# A nanobody against a Flagellimonas DUF2846 protein

An arginine on one strand of the target marked this site, pairing with aspartates on the starting nanobody while lying close to one of the nanobody's own arginines. The target was a DUF2846 domain-containing protein from an unclassified Flagellimonas, or possibly one domain of it.

Target sequence: MKTTLITFCITLSLLGNTHLSANNGGIDPIQNARVYVYRPANLVGFAWVFNLKLNGEKYAKIRNGKYFVLSLKPGKTTFGIKKKEVTIDLEAGKTYYLRSFIQQGFYIGKLDLVEVTAPFAEQEFARKPMKLVAKE

Starting nanobody: QVQLQESGGGLVQAGGSLRLSCAASGSISSSTITDWDRQAPGKQRELVATIFSSGTADYADSVKGRFTISRDNAKNTVYLQMNSLKPEDTAVYYCNASYYDDSLQARRYWGQGTQVTVSS

Folding the sequences together gives this model.
Amino acid sequence: MKTTLITFCITLSLLGNTHLSANNGGIDPIQNARVYVYRPANLVGFAWVFNLKLNGEKYAKIRNGKYFVLSLKPGKTTFGIKKKEVTIDLEAGKTYYLRSFIQQGFYIGKLDLVEVTAPFAEQEFARKPMKLVAKE
Amino acid sequence: QVQLQESGGGLVQAGGSLRLSCAASGSISSSTITDWDRQAPGKQRELVATIFSSGTADYADSVKGRFTISRDNAKNTVYLQMNSLKPEDTAVYYCNASYYDDSLQARRYWGQGTQVTVSS
């Protein structure tokens, strides 16, 4: 219901609206969740492009060694690649990290998508070269 | 609980430089990620630079080689050095940073933005 309000508030921030988070001791000025989607660099399957689905619909492409950042409305949201799904009840002002990767298997690698904690993701960003890209 | 204050925006000629600052105050916990986003009139907000707690930095392709993000932990301040500015860099620049709580969930705080205008 309030998607229009979120867009309106973003526009009004360019005009100096006094109702936006001017006194924001703990209230984020943006009503969306911020979601980092990343794929650590791996020589196995490096040319394979993962198709990220958002609530069942093709939404983005995830390339080896890349990441992008999403701004998504609060609420239950299902992220998927092939048959793997993660459902998160996204909260306004919170940040989430989704790790996509090829898990080494005995015969073939398996695609996986998992939510990880901020400390885990931060350690990976520090150790593994990943490049920021725009959502495709 | 955390307040972010941007400064250093303004009017500058194409080819010039500006340095933006983002000072954090309040109930500061460990920072995980600090970003600079920008939003030009009529465009969607875009991420331009990221610095992780390790000090590793990353940049959008449109600013790579021209912008440098850095952090001074003693001052709880993150900087964005913007060189070789172009008219297309004109935007409101927003500092935003995550700090995680006791449950290891990141909570993101935003500044109010600082205007950067690059004249041709």

All structures, and every judgment of how a mutation affected binding, were computed rather than measured. Numbering ran sequentially along each chain, without an antibody scheme. Each mutant was made from, and compared with, the best design at the time, called the parent.

## The CDR3 loop and CDR2 strand

The first mutant, p.Ser98Ala with p.Gln105Arg, ranked higher and became the parent. In CDR3, Gln105 had only grazed target Thr95, Tyr96 and Glu115, whereas arginine lay against Tyr96 and formed a salt bridge with Glu115. Its long, positive side chain plausibly suited an aromatic ring beside an acid. Binder residue 98 still brushed target Thr95, and as the nanobody shifted, its Leu104 gained a backbone hydrogen bond to target Ala118. This mutant alone could not apportion the credit.

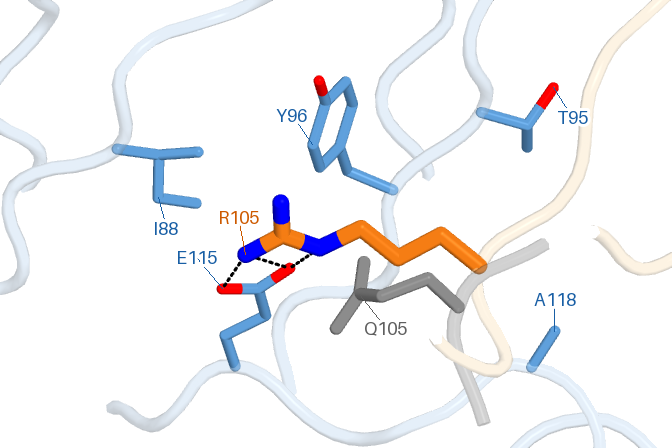
Binder p.Gln105Arg, with the old side chain gray, the new one orange, and target residues including Tyr96 and Glu115 blue. Here and below, any dashes link polar atoms that lie close in one sampled model; the text counts only contacts that most of the models share.

Combining p.Asp58Leu with p.Tyr109Leu was predicted to be damaging. Asp58 in CDR2 had hydrogen-bonded to target Tyr67 and the backbone of target Leu132. Leucine rested against target Tyr67 and Phe125 but could not supply those bonds. In CDR3, residue 109 lost contact with target Gly25, and Arg108 lost its hydrogen bond to target Tyr36. The missing polar contacts may have mattered, though neither mutation was tested alone.

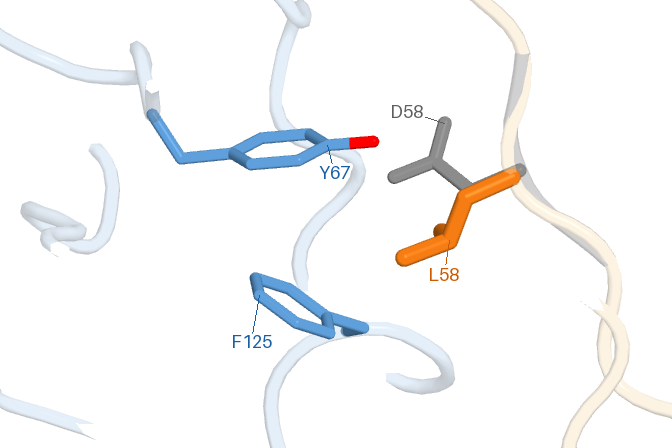
Binder p.Asp58Leu beside target Tyr67 and Phe125, with the parent overlaid on the mutant's position.

## CDR1 and the flanks of CDR3

With p.Ile28Ser, the design ranked far higher, and the mutation was carried forward. Neither side chain at this CDR1 position touched the target consistently. The nanobody repositioned, settling its Arg108 against target Tyr36, but also bringing its Arg107 near the like-charged target Lys94 and taking its Ile33 off target Tyr97. These contacts did not explain so large a gain, although an effect on loop shape was possible.

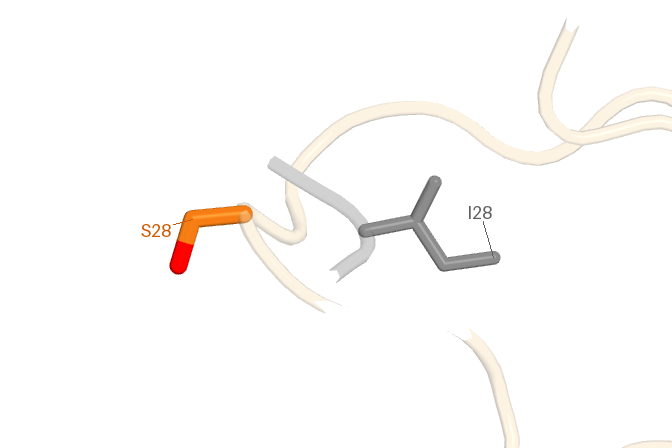
Binder p.Ile28Ser, with the parent overlaid on the mutant's position and no target residue near enough to draw.

The p.Leu104Phe mutant was expected to be a weaker binder. Both side chains leaned on target Thr117, but the backbone hydrogen bond to target Ala118 disappeared. The bulkier ring may have displaced this part of CDR3, a reminder that a side chain can affect bonds it does not itself make.

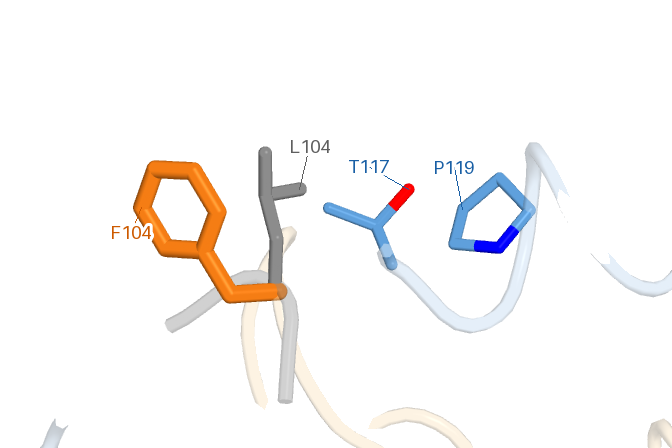
Binder p.Leu104Phe with target Thr117 and Pro119.

Next, p.Arg107Tyr ranked lower than the parent. It removed a positive CDR3 charge from beside target Lys94 and set a ring against target Gly93 and Lys94, which looked locally attractive. However, the nanobody moved, and its Thr32 no longer nestled against target Glu122. That distant loss may have outweighed any relief of repulsion.

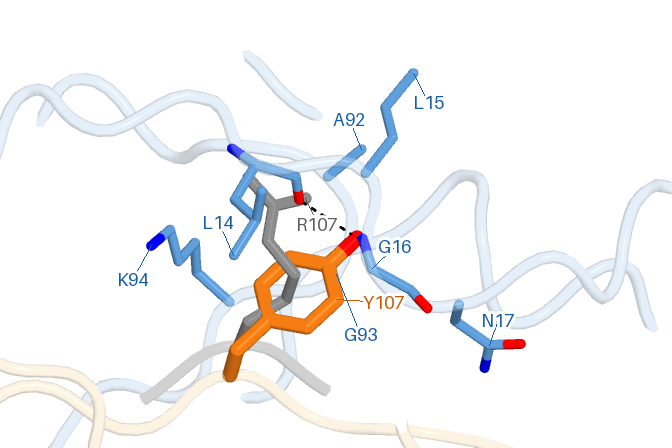
Binder p.Arg107Tyr among target residues including Ala92, Gly93 and Lys94.

Together, p.Ile33Val and p.Asn96Tyr were predicted to be severely damaging. The shorter valine in CDR1 kept contact with target Tyr36. In CDR3, Asn96 had skimmed target Arg34, the arginine marking the site, while tyrosine reached target Pro29. Binder Arg108 left target Tyr36 and bonded to the backbone of target Pro29 and Asn32, and binder Thr32 lost its close fit with target Glu122. The added ring might have driven this rearrangement, but the mutations were not separated.

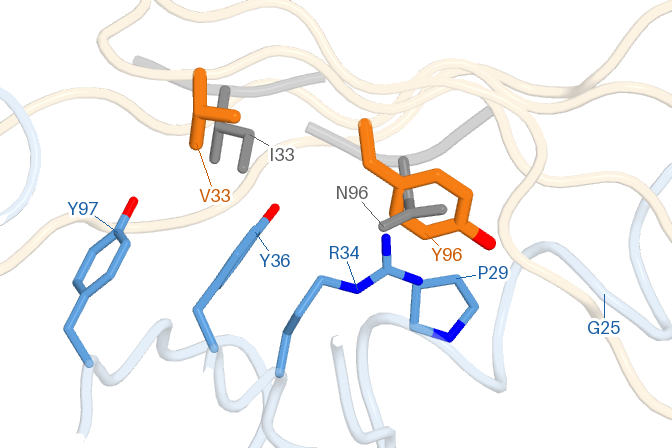
Binder p.Ile33Val and p.Asn96Tyr with target residues including Pro29, Arg34 and Tyr36.

## Around target Glu122 and Phe125

The single mutation p.Phe52Tyr ranked far lower. Phe52 in CDR2 had lain against target Phe125, ring to ring, but the mutant could not be placed reliably on the target. Tyrosine adds only a hydroxyl, so this hydrophobic contact probably lacked either room or a partner for it.

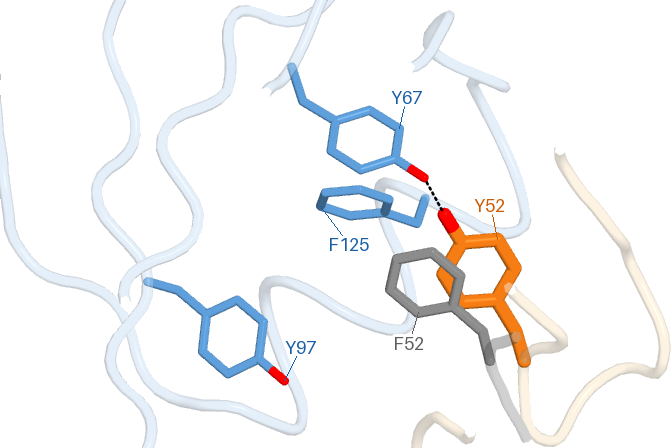
Binder p.Phe52Tyr with target Tyr67, Tyr97 and Phe125.

Pairing p.Phe52Tyr with p.Tyr100Gln was also expected to give a much weaker binder. The parent's Tyr100, in CDR3, had covered target Ala118, Pro119 and Glu122 and hydrogen-bonded to that glutamate. Again no trustworthy arrangement emerged. Because p.Phe52Tyr had done this alone, the glutamine's effect remained unknown.

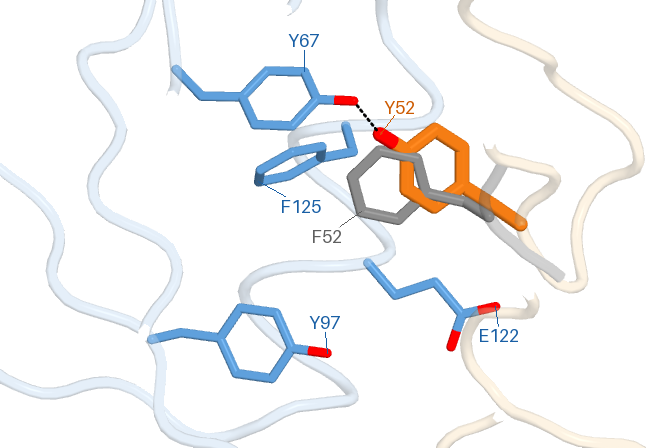
Binder p.Phe52Tyr in the double mutant, with target Tyr67, Tyr97, Glu122 and Phe125.

The combination of p.Ser54Phe and p.Leu104Glu was predicted to be tolerated, ranking about level with the parent, which was retained. Ser54 in CDR2 had scarcely reached target Ala126, whereas phenylalanine contacted both it and target Phe125. Binder Glu104 preserved leucine's contact with target Thr117 and its backbone bond to target Ala118. This fitted the idea that the backbone bond mattered more than hydrophobicity at 104, although opposing effects could have cancelled.

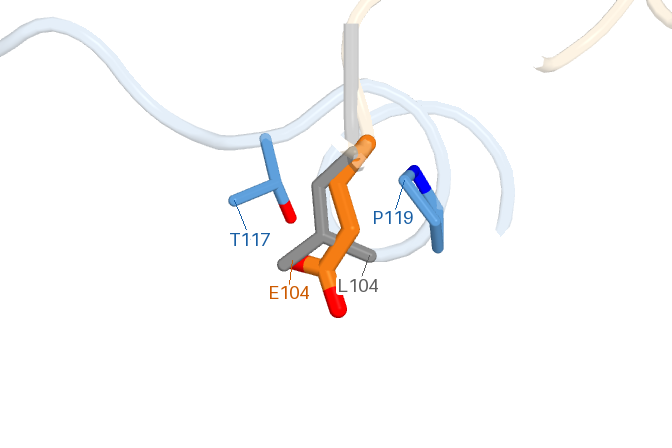
Binder p.Leu104Glu with target Thr117 and Pro119.

Introducing p.Tyr100Asp lowered the ranking. The ring's contacts with target Ala118, Pro119 and Glu122 vanished, and a negative charge now sat near Glu122 in place of a hydrogen bond. Lost surface and repulsion were both plausible costs, and new contacts elsewhere did not compensate.

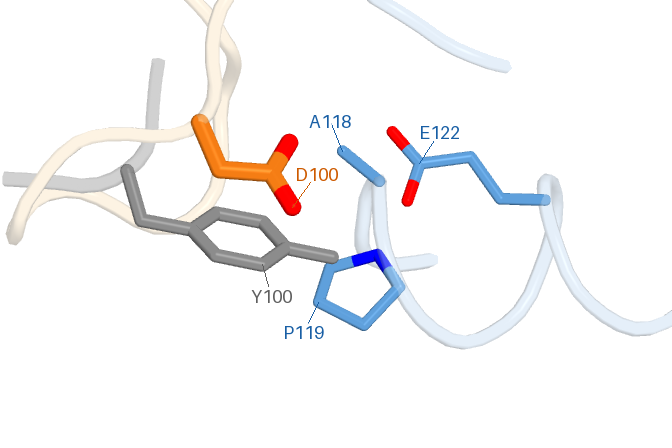
Binder p.Tyr100Asp facing target Ala118, Pro119 and Glu122.

For p.Thr32Lys with p.Arg105Met, the prediction was a far weaker binder. Thr32 in CDR1 had touched and hydrogen-bonded to target Glu122, while binder Arg105 had paired with target Glu115. The mutant yielded no dependable complex to inspect. Methionine could not form the salt bridge, and lysine may have been too long despite its complementary charge, but either could have been responsible.

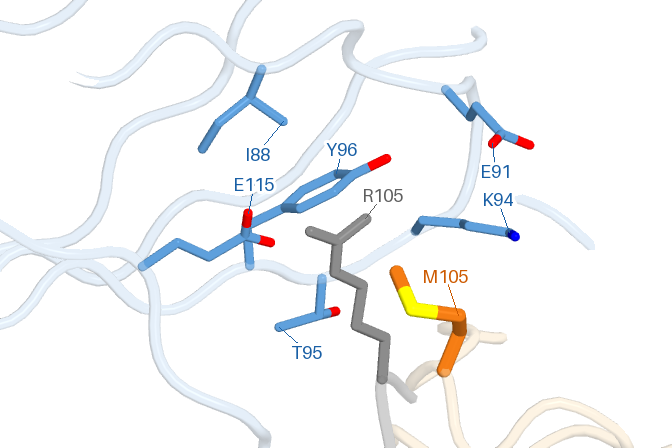
Binder p.Arg105Met with target residues including Tyr96 and Glu115.

The reversion p.Ala98Ser ranked far below the parent. Either residue only brushed target Thr95, so direct contacts offered little explanation, though the nanobody shifted and its Leu104 came away from target Thr117. By isolating position 98, this mutant suggested that alanine had contributed to the first gain, perhaps by supporting the shape of CDR3.

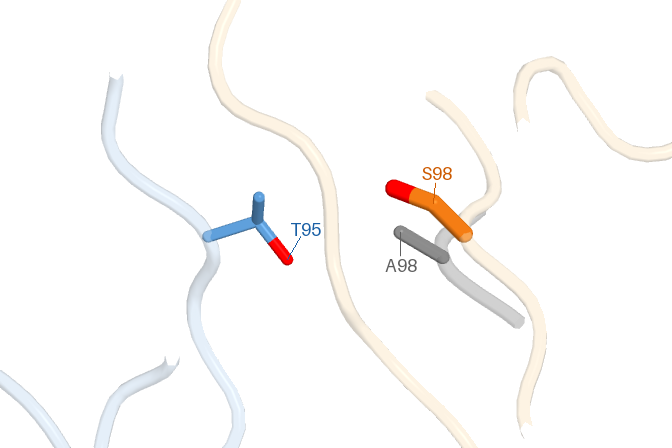
Binder p.Ala98Ser next to target Thr95.

On its own, p.Thr32Ala was predicted to be highly damaging. Alanine lost threonine's hydrogen bond to target Glu122 and most of its contact there, while binder Arg108 stopped resting on target Tyr36. Binder Ser53 gained a bond to the same glutamate, apparently a poor substitute for threonine's snug, polar fit.

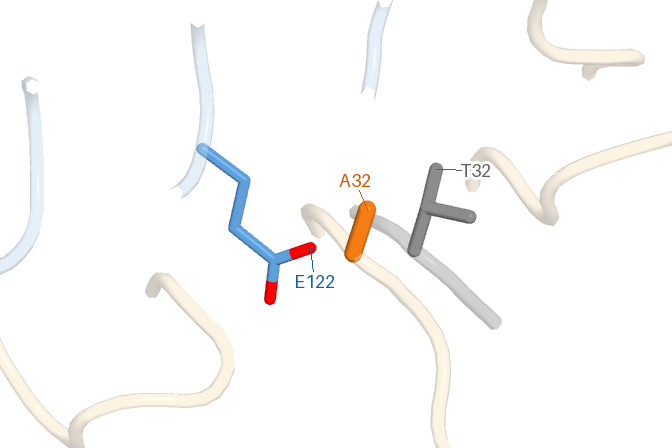
Binder p.Thr32Ala next to target Glu122.

The p.Tyr100Phe mutant was expected to bind more weakly. Its ring still covered target Ala118, Pro119 and Glu122, but the hydrogen bond to Glu122 left with the hydroxyl. Binder Thr32 also lost its bond to that residue, although binder Ser53 gained one. Alongside the aspartate result, this suggested that position 100 benefited from a hydrogen-bond donor held on a ring.

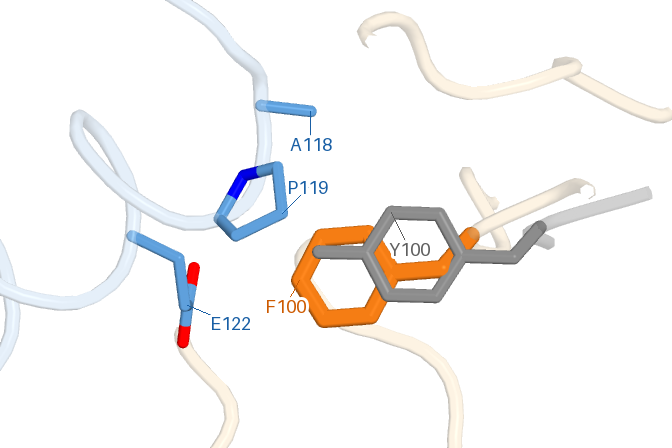
Binder p.Tyr100Phe facing target Ala118, Pro119 and Glu122.

## Beside target Thr95 and Leu132

With p.Ala106Trp, the ranking fell steeply. Ala106 in CDR3 had joined target Thr95 through a backbone-to-backbone hydrogen bond, and the mutant's placement was too uncertain to interpret. Such pairing holds the chains close together, which probably left little space for tryptophan.

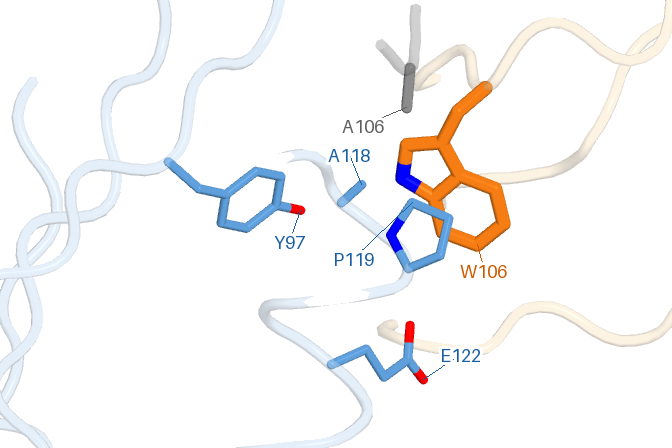
Binder p.Ala106Trp with target Tyr97, Ala118, Pro119 and Glu122.

The mutation p.Tyr59Met was predicted to be advantageous and was kept. At this CDR2 position, tyrosine and methionine each made only glancing contact with target Leu132. The nanobody shifted, perhaps accommodated by the more flexible side chain, but the contacts did not reveal the cause of the gain.

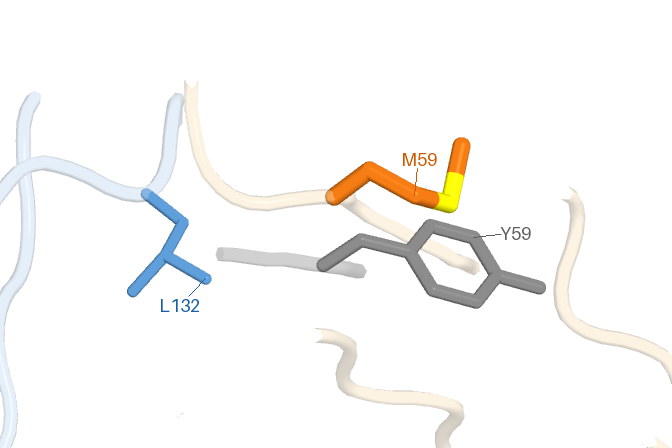
Binder p.Tyr59Met beside target Leu132.

## The whole interface

The best design carried p.Ile28Ser, p.Tyr59Met, p.Ser98Ala and p.Gln105Arg. It ranked far above the start, and its interface was predicted with confidence.

Final nanobody: QVQLQESGGGLVQAGGSLRLSCAASGSSSSSTITDWDRQAPGKQRELVATIFSSGTADMADSVKGRFTISRDNAKNTVYLQMNSLKPEDTAVYYCNAAYYDDSLRARRYWGQGTQVTVSS

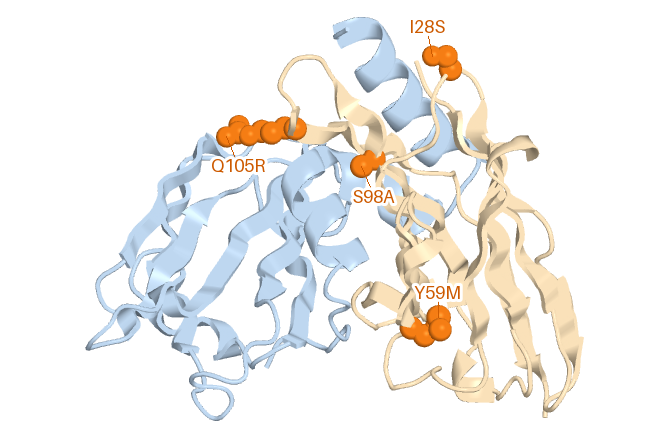
The final complex, with the target pale blue, the binder pale orange, and side chains differing from the start as orange spheres.

Along the target's strands, the predictions favored a small binder Ala106 pairing with the backbone of target Thr95. The best design also set Arg105 against target Tyr96 and Glu115, Arg108 against target Tyr36, and a hydrogen-bonding Asp58 beside target Leu132. Its Asp35 and Asp37 paired with target Arg34 but were never varied. At binder positions with little direct contact, Ser28, Met59 and Ala98 were preferred.

On the target's helical face, the predictions favored a nonpolar ring at binder 52 against target Phe125, a compact polar Thr32 and a hydroxyl-bearing Tyr100 against target Glu122, and a residue at binder 104 that preserved the backbone bond to target Ala118. They argued against adding a hydroxyl at binder 52 or 98, placing an acid at 100, or introducing bulky rings at 104, 106 or 107.